# Exploring a minibinder's interface with a Bacillaceae kinase

The target is a kinase from Bacillaceae, or possibly one domain of it.

Target sequence: MTIDNLVIASYKTGQYIGKAGEERNQMVLFEVLAVKKHPWQGDLHNPKQAEVPFFQERRALSFKEKTWVPVHTVKNFDGELLPYKESLKQALDQYIKKLEEDDSPWAKRSLECLYSLEKDYKFD

Starting binder sequence: GNEFLRELEREYLYALNEVFREYGREVSEEELEFFLRLFYLFVEDFDEDDTIEDIMDMFIAIFYEILN

Here is the predicted structure of the unmutated complex.
């Protein structure tokens, strides 16, 4: 994987397109340029459960945010790179649409988080 | 069942064991039950365009998050 190539990386429950930088000890410094899949909401230790002590609202990583990711979760990306805000809007809308078709309490609580995040992202 | 789902589950379990080995451990029976439940709860949420590799990359990232 070269420093100049676009990569797709999975981080926690989200997926992103960006650049791989420095590698250390099976980790690579990843810089976010676009969002492919918006993170899941809630508690990973209690998957798809609404009644949990802390139902976590999970933001997508920001434009040019850098984080260390395992090299195992990174691969070359050959697709089209959308502008960051466009990609975030698309990923969020796709996830909201999917959850709106789900009647579960988990989906309903997740939607409340996503609607709140939608306001915070300020797409206008 | 579904041959795609069987292949995906096999890849999932293999990857799970590999990540646990990096932590110097084996997956306990209770942990295996949890991770299999996670698999079946979320496998339906992936898009038609996702390859097995795409799906596995996301699950591997989740393994590191849960074990960290």
């Amino acid at each position: 994987m070269t420093i100049d190539n676009l990569v797709i990386a999975s981080y926690k429950t989200g997926q992103y397109i960006g650049k791989a930088g420095e590698e250390r000890n099976q980790m690579v410094l990843f810089e976010v340029l676009a969002v492919k899949k918006h993170p899941w909401q809630g508690d990973l230790h209690n998957p798809k459960q609404a009644e949990v002590p802390f139902f976590q609202e999970r933001r997508a990583l920001s434009f040019k945010e850098k984080t260390w990711v395992p090299v195992h979760t990174v691969k070359n990306f050959d697709g089209e790179l959308l502008p960051y805000k466009e990609s975030l809007k698309q990923a969020l809308d796709q996830y909201i649409k999917k959850l709106e078709e789900d009647d579960s309490p988990w989906a309903k609580r997740s939607l409340e988080c996503l609607y709140s995040l939608e306001k915070d992202y300020k797409f206008d | 069942g579904n041959e795609f789902l069987r292949e995906l589950e096999r890849e999932y379990l293999y990857a799970l064991n590999e990540v646990f080995r990096e932590y110097g451990r084996e997956v306990s029976e209770e942990e295996l039950e949890f991770f299999l439940r996670l698999f079946y709860l979320f496998v339906e949420d992936f898009d038609e365009d996702d390859t097995i590799e795409d799906i596995m990359d996301m699950f591997i990232a989740i393994f590191y998050e849960i074990l960290n």

Every structure and every effect on binding described here is predicted by computation rather than measured.

## Trial 1: I62D

Binder I62, in helix 3, rests against target T13 and W40. With aspartate in its place, predicted binding is much weaker, so the starting sequence remains the working design. The variant has no reliable docked position. A likely reason is that burying a carboxylate beside a tryptophan strips away its water without supplying a positive partner.

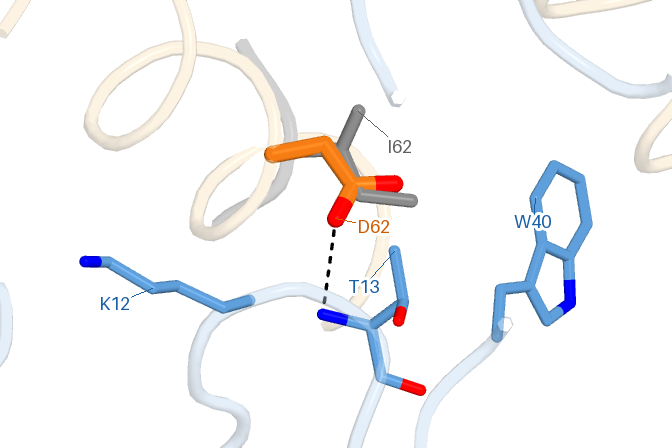
I62D near target K12, T13 and W40, with the old side chain in gray, the new one in orange and target residues in blue. The close-ups each come from a single predicted structure, whose polar contacts are dashed; the text goes by what most predictions agree on, which may be fewer bonds.

## Trial 2: F34M

Methionine replaces binder F34, a helix 2 residue lying against target H45 and P47. Predicted binding is much weaker, and F34 stays. The modelled complex is too uncertain to give new contacts. Histidine and proline both pack well against flat aromatic rings, and a flexible methionine may be a poor substitute.

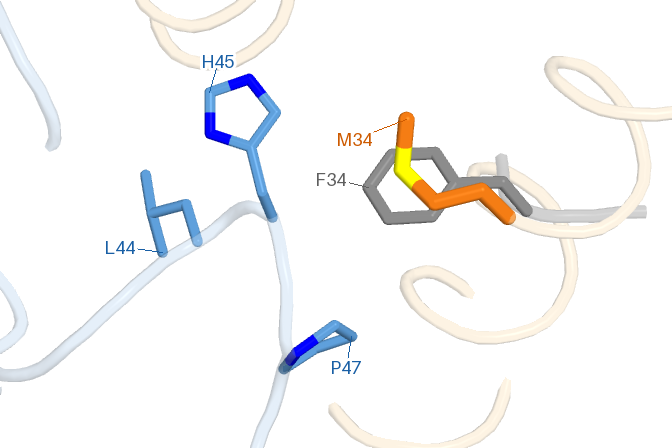
F34M beside target L44, H45 and P47.

## Trial 3: D45P and D57E

Binder D45 forms a salt bridge with target K48 and a backbone hydrogen bond to K98, while binder D57 pairs with target K75. The two replacements make predicted binding much weaker, and neither is kept. No dependable arrangement emerges. Proline removes a charge and may distort helix 2, but its effect cannot be separated from that of D57E.

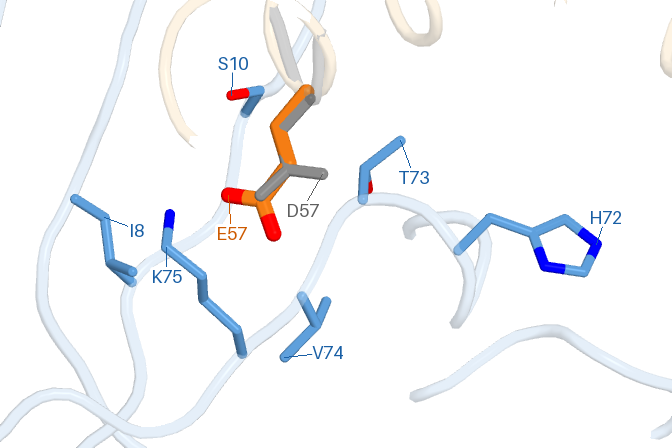
D57E, with the variant laid onto the earlier design's pose, near target S10, T73 and K75.

## Trial 4: E22K, D54N and E65R

This trial replaces three acidic binder residues. E22 hydrogen-bonds to target H72, D54 engages target Q15 and K75, and E65 lies against target K12 and L44. Predicted binding becomes much weaker, and the set is discarded. The binder's placement is unresolved, though a shift toward positive charge plausibly suits this lysine-rich surface poorly.

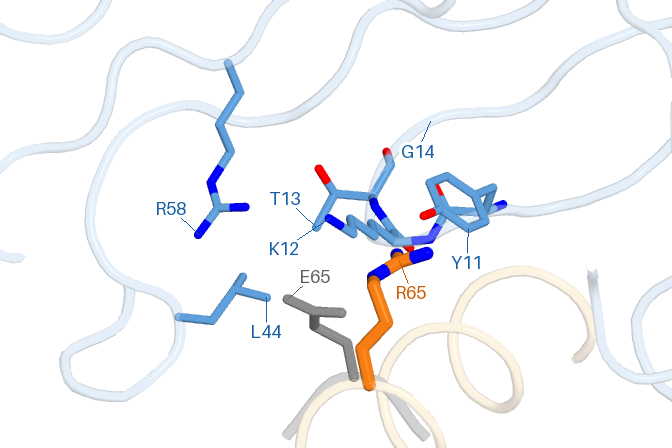
E65R, with the variant superimposed on the earlier design's pose, near target K12, L44 and R58.

## Trial 5: L41F

Binder L41, in helix 2, contacts target P47 and K48 and makes a backbone hydrogen bond to the latter. Phenylalanine here gives much weaker predicted binding, so leucine remains. Without a trustworthy model of the complex, one can only suggest that the rigid ring is too bulky for this spot.

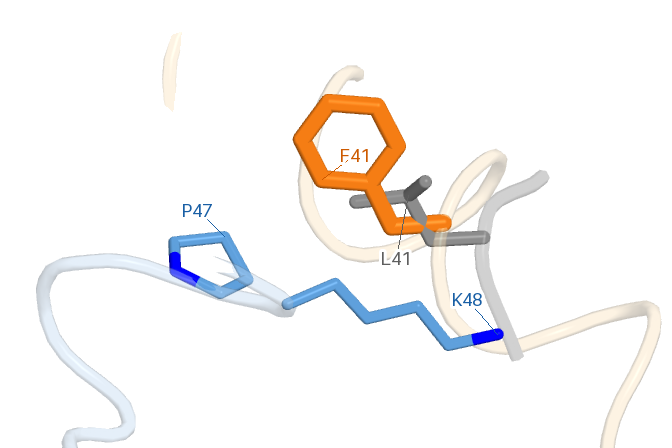
L41F next to target P47 and K48.

## Trial 6: F42V, F46W and M58Y

Binder F42 nestles among target W40, P47, K48 and W106. In the binder's loop, F46 grazes target K37, W40 and K98, while its helix 3 residue M58 meets target S10, T13 and Q15. With all three replaced, predicted binding is much weaker, and the working design stands. The docking is uncertain. Valine could leave a gap and the larger aromatics could crowd their neighbours, but none is tested alone.

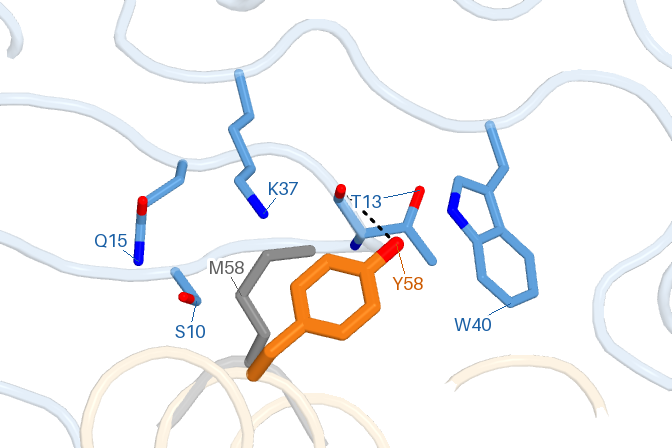
M58Y among target S10, T13, Q15, K37 and W40.

## Trial 7: D45L

Leucine takes the place of binder D45, the partner of target K48 and K98. The result is weaker predicted binding, and aspartate is retained.

L45 packs against target W40, K98 and W106, but loses the salt bridge and backbone hydrogen bond. Binder E44 picks up target K48, while binder D47 loses its bridge to target K37. The added nonpolar contact apparently does not repay the disturbed polar network.

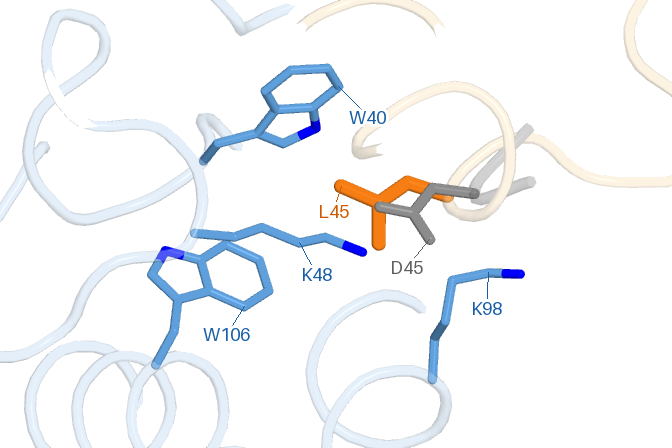
D45L with target W40, K48, K98 and W106.

## Trial 8: L38F

Binder L38, in helix 2, touches target P47. Changing it to phenylalanine makes predicted binding stronger, and L38F enters the working design.

The ring keeps target P47 and also reaches W40 and L44. Binder F46 settles against target W40, although binder M58 leaves target T13. The larger side chain probably fills a nonpolar patch that leucine only partly covers.

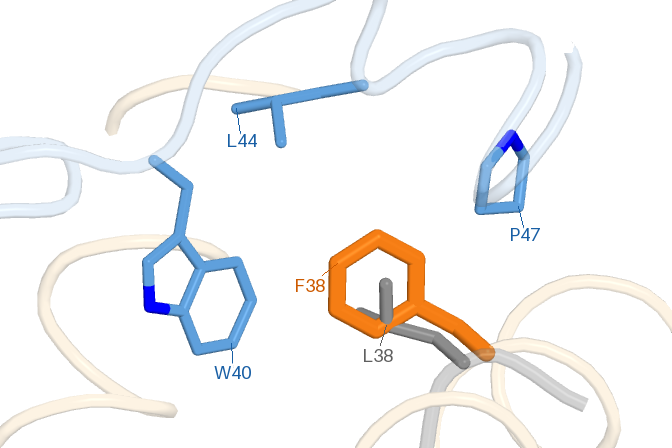
L38F alongside target W40, L44 and P47.

## Trial 9: F38Q, E53I and I66M

Binder F38 covers target W40, L44 and P47. In helix 3, binder E53 leans on target K75, and binder I66 on target L44 and H45. This combination yields much weaker predicted binding and is dropped. No clear binding geometry is found. Polar glutamine may be ill suited to the nonpolar patch, though either other replacement could contribute.

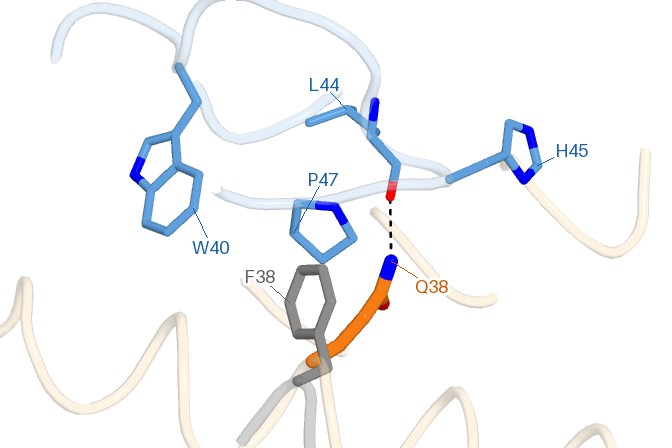
F38Q near target W40, L44, H45 and P47.

## Trial 10: F42Y, A61N and I62Q

Binder F42 sits among target W40, P47, K48 and W106. Binder A61 fits against target S10 and Y11, and its neighbour I62 against target T13 and W40. Predicted binding is much weaker after these replacements, so none carries forward. The complex cannot be placed reliably. Adjacent polar amides may disrupt the close packing of helix 3, and the tyrosine's own effect is unknown.

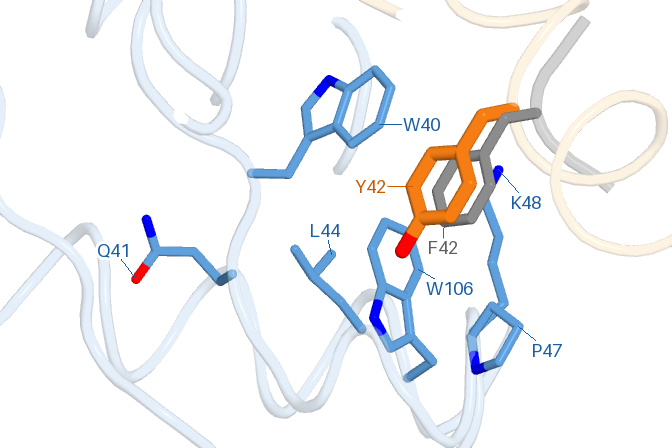
F42Y surrounded by target W40, P47, K48 and W106.

## Trial 11: I66H

Near the end of helix 3, binder I66 contacts target L44 and H45. Histidine there leaves predicted binding much weaker, and isoleucine stays. H66 makes no lasting contact with the target, and binder F38 also loses target L44, among other shifts. A nonpolar side chain here may help hold both helices against that leucine.

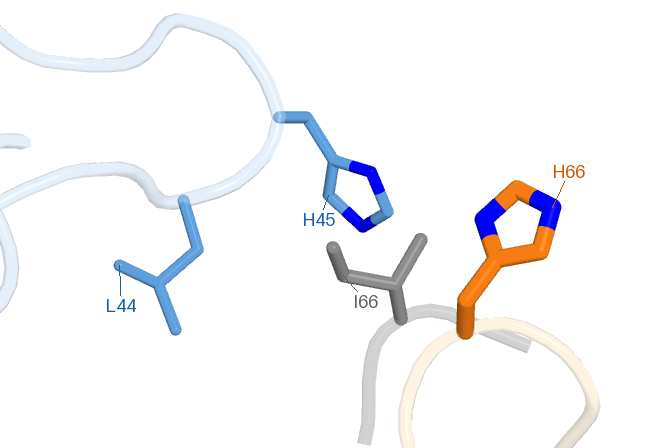
I66H beside target L44 and H45.

## Trial 12: D50G

Glycine replaces binder D50, a loop residue that forms a salt bridge with target K37. Predicted binding is much weaker, and D50 is kept. G50 has no stable target contact, and binder D47 loses its bridge to K37 as well. Leaving that lysine without either acid, perhaps with a floppier loop, seems to outweigh new packing of binder M58 against target T13 and G14.

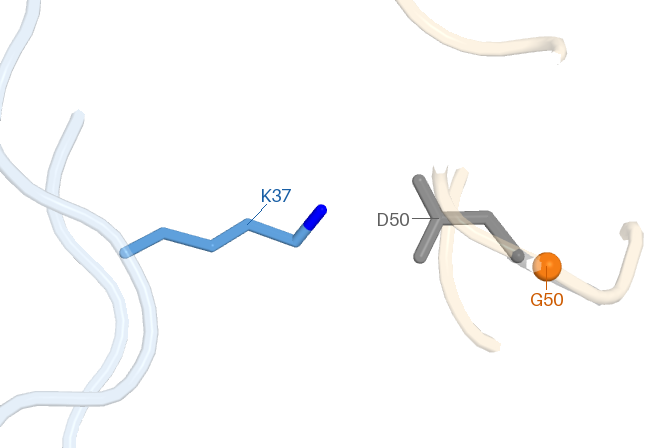
D50G next to target K37.

## Trial 13: D54E and D57G

In the working design, D54 and D57 of helix 3 both form salt bridges with target K75. Replacing them makes predicted binding stronger, and both changes are adopted.

Both bridges disappear, as does the one between binder D47 and target K37. E54 makes a backbone hydrogen bond to target Q15, and G57 only brushes target S10 and T73. Binder M58 gains a backbone hydrogen bond to target S10, and binder I60 reaches target H72. The helix may sit more snugly, which could be worth more than the lost ion pairs, but the credit belongs to the two replacements together.

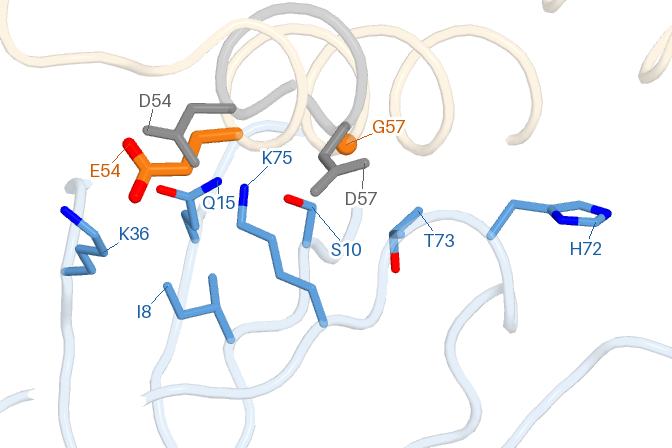
D54E and D57G near target S10, Q15, T73 and K75.

## Trial 14: F34M

Methionine is tried at binder position 34 in the updated working design, where F34 still meets target H45 and P47. Once again predicted binding is much weaker, and F34 remains. M34 holds no persistent target contact, supporting the idea that the ring's shape matters here.

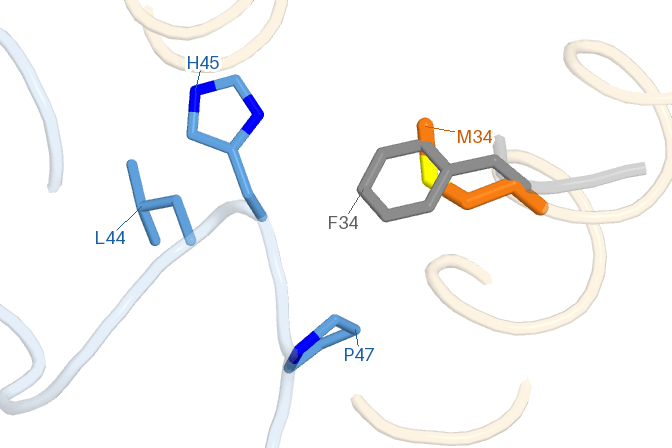
F34M with target L44, H45 and P47.

## Trial 15: F42Q, F46D and I66F

Binder F42 contacts target W40, P47, K48 and W106, binder F46 rests on target K37 and W40, and binder I66 meets target L44 and H45. The variant shows much weaker predicted binding and is set aside. Its position on the target is uncertain. Exchanging two rings for polar groups probably uncovers W40, and F66 may add crowding.

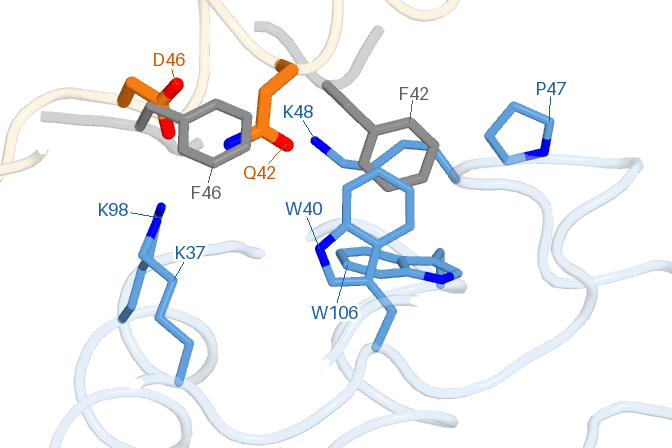
F42Q and F46D among target K37, W40, K48 and W106.

## Trial 16: L41I and I66V

Binder L41 lies against target P47 and K48, and binder I66 against target L44 and H45. Both replacements preserve aliphatic character. Predicted binding is weaker, and the working design is unchanged.

I41 keeps leucine's contacts. V66 still touches target L44 but meets H45 through a backbone hydrogen bond. Binder F42 loses target W106, while binder D50 gains a bridge to target K36. Small differences in shape at either position may loosen the packing.

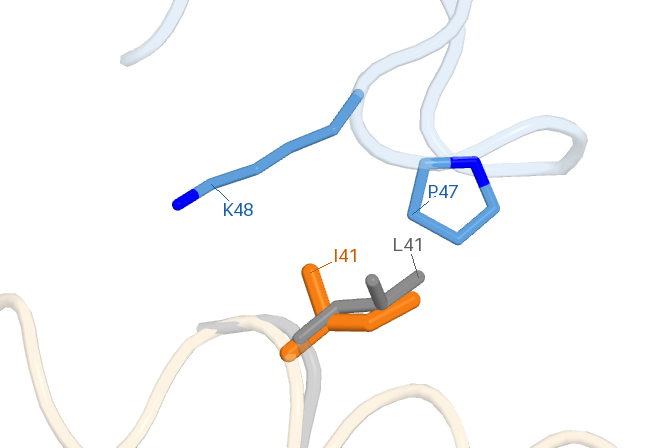
L41I beside target P47 and K48.

## Trial 17: E22S and F38Y

Binder E22, in helix 1, now only skims target Q26 and H72, whereas binder F38 packs against target W40, L44 and P47. Weaker predicted binding follows these replacements, and neither is retained.

S22 has no regular target partner, and Y38 keeps only target P47. Binder F46 and I66 lose target W40 and L44, respectively, although binder D47 regains target K37. Tyrosine's hydroxyl may unsettle the nonpolar cluster, but E22S could share the cost.

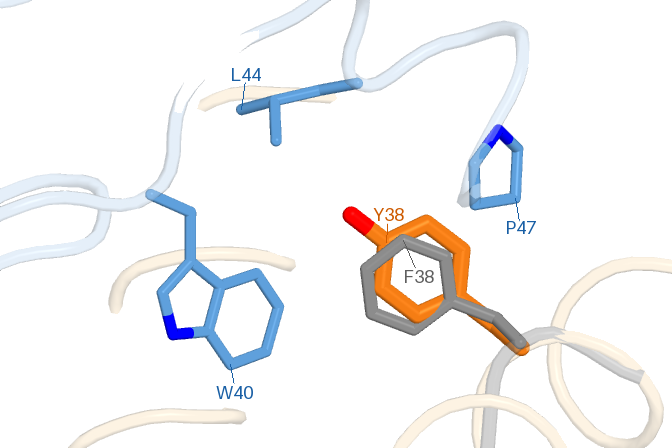
F38Y near target W40, L44 and P47.

## Trial 18: E53P and I62A

Binder E53 touches target K75, and binder I62 contacts target T13 and W40. With proline and alanine in their places, predicted binding is about the same, and the working design stays as it is.

P53 still meets K75, while A62 makes only glancing contact with target K12 and T13. Binder F59 now packs against target W40 and binder E65 pairs with target R58, which may compensate. The result with I62D therefore seems more likely to reflect an unwelcome charge than lost bulk.

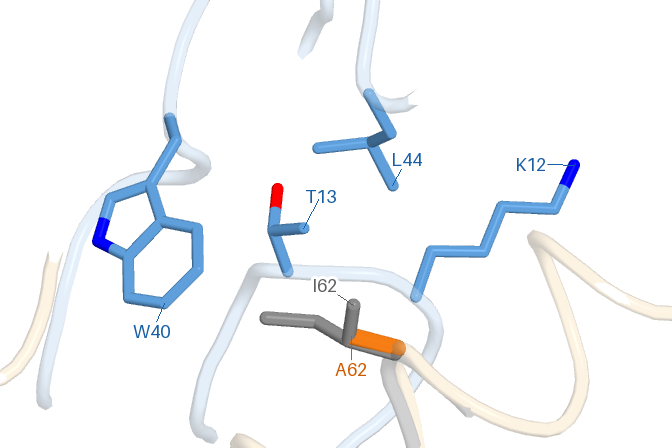
I62A with target K12, T13, W40 and L44.

## Trial 19: F42Y, E44P and D45E

All three positions lie in the binder's helix 2. F42 contacts target W40, P47, K48 and W106, E44 has no consistent partner, and D45 engages target K48 and K98. Predicted binding is stronger, and all three replacements join the working design.

Y42 preserves the ring's packing and adds a hydrogen bond to the backbone of target K48. P44 takes over the backbone hydrogen bond to target K98. E45 keeps the K48 salt bridge and reaches target W40 and W106, though it approaches the like charge of target D102. Elsewhere, binder E65 pairs with target R58, and binder F38 loses target W40. The gain plausibly comes from adding packing and a hydrogen bond while keeping the charge pair, but no replacement is isolated.

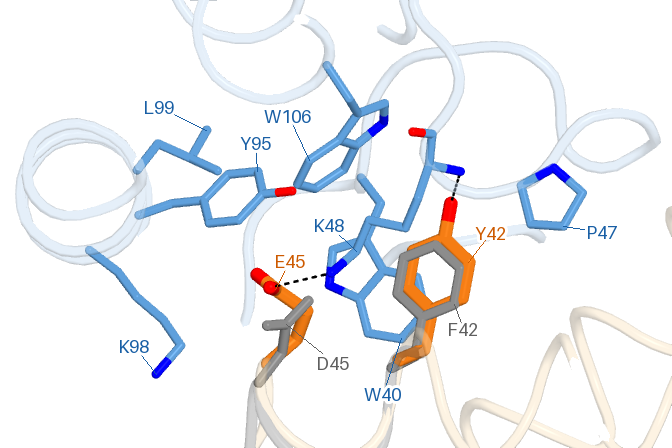
F42Y and D45E among target W40, P47, K48, K98 and W106.

## The resulting design and what the target favors

The best design carries L38F, F42Y, E44P, D45E, D54E and D57G. Its predicted binding is much stronger than that of the starting design, and its interface is modelled with confidence.

Final binder sequence: GNEFLRELEREYLYALNEVFREYGREVSEEELEFFLRFFYLYVPEFDEDDTIEEIMGMFIAIFYEILN

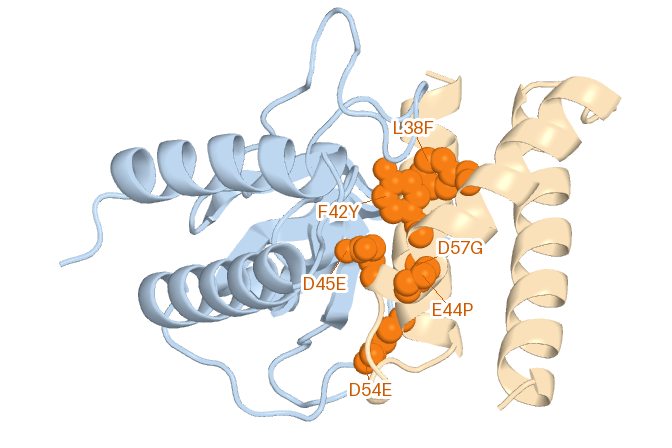
The whole final complex, with the target in pale blue, the binder in pale orange and side chains that differ from the start as orange spheres.

The predictions favor a closely fitted, largely nonpolar core over target W40, L44, H45 and P47. On the binder's helix 2, that means phenylalanine at 34 and 38, leucine at 41 and an aromatic ring at 42, where tyrosine can also bond to the target backbone. Binder F46 and the helix 3 residues M58, A61, I62 and I66 complete the surface, although position 62 tolerates alanine alongside E53P.

Around this core, the predictions favor acids at particular sites: binder position 50 facing target K37, and position 45 facing target K48. The salt bridges to target K75 appear dispensable when E54 and G57 come together.

The binder changes to avoid, by these predictions, are a negative charge at 62, histidine at 66, phenylalanine at 41, loss of the ring at 34 and loss of the acid at 45 or 50. Polar groups at 38 and a broad shift toward positive charge also look unfavorable, though that evidence comes only from combined replacements.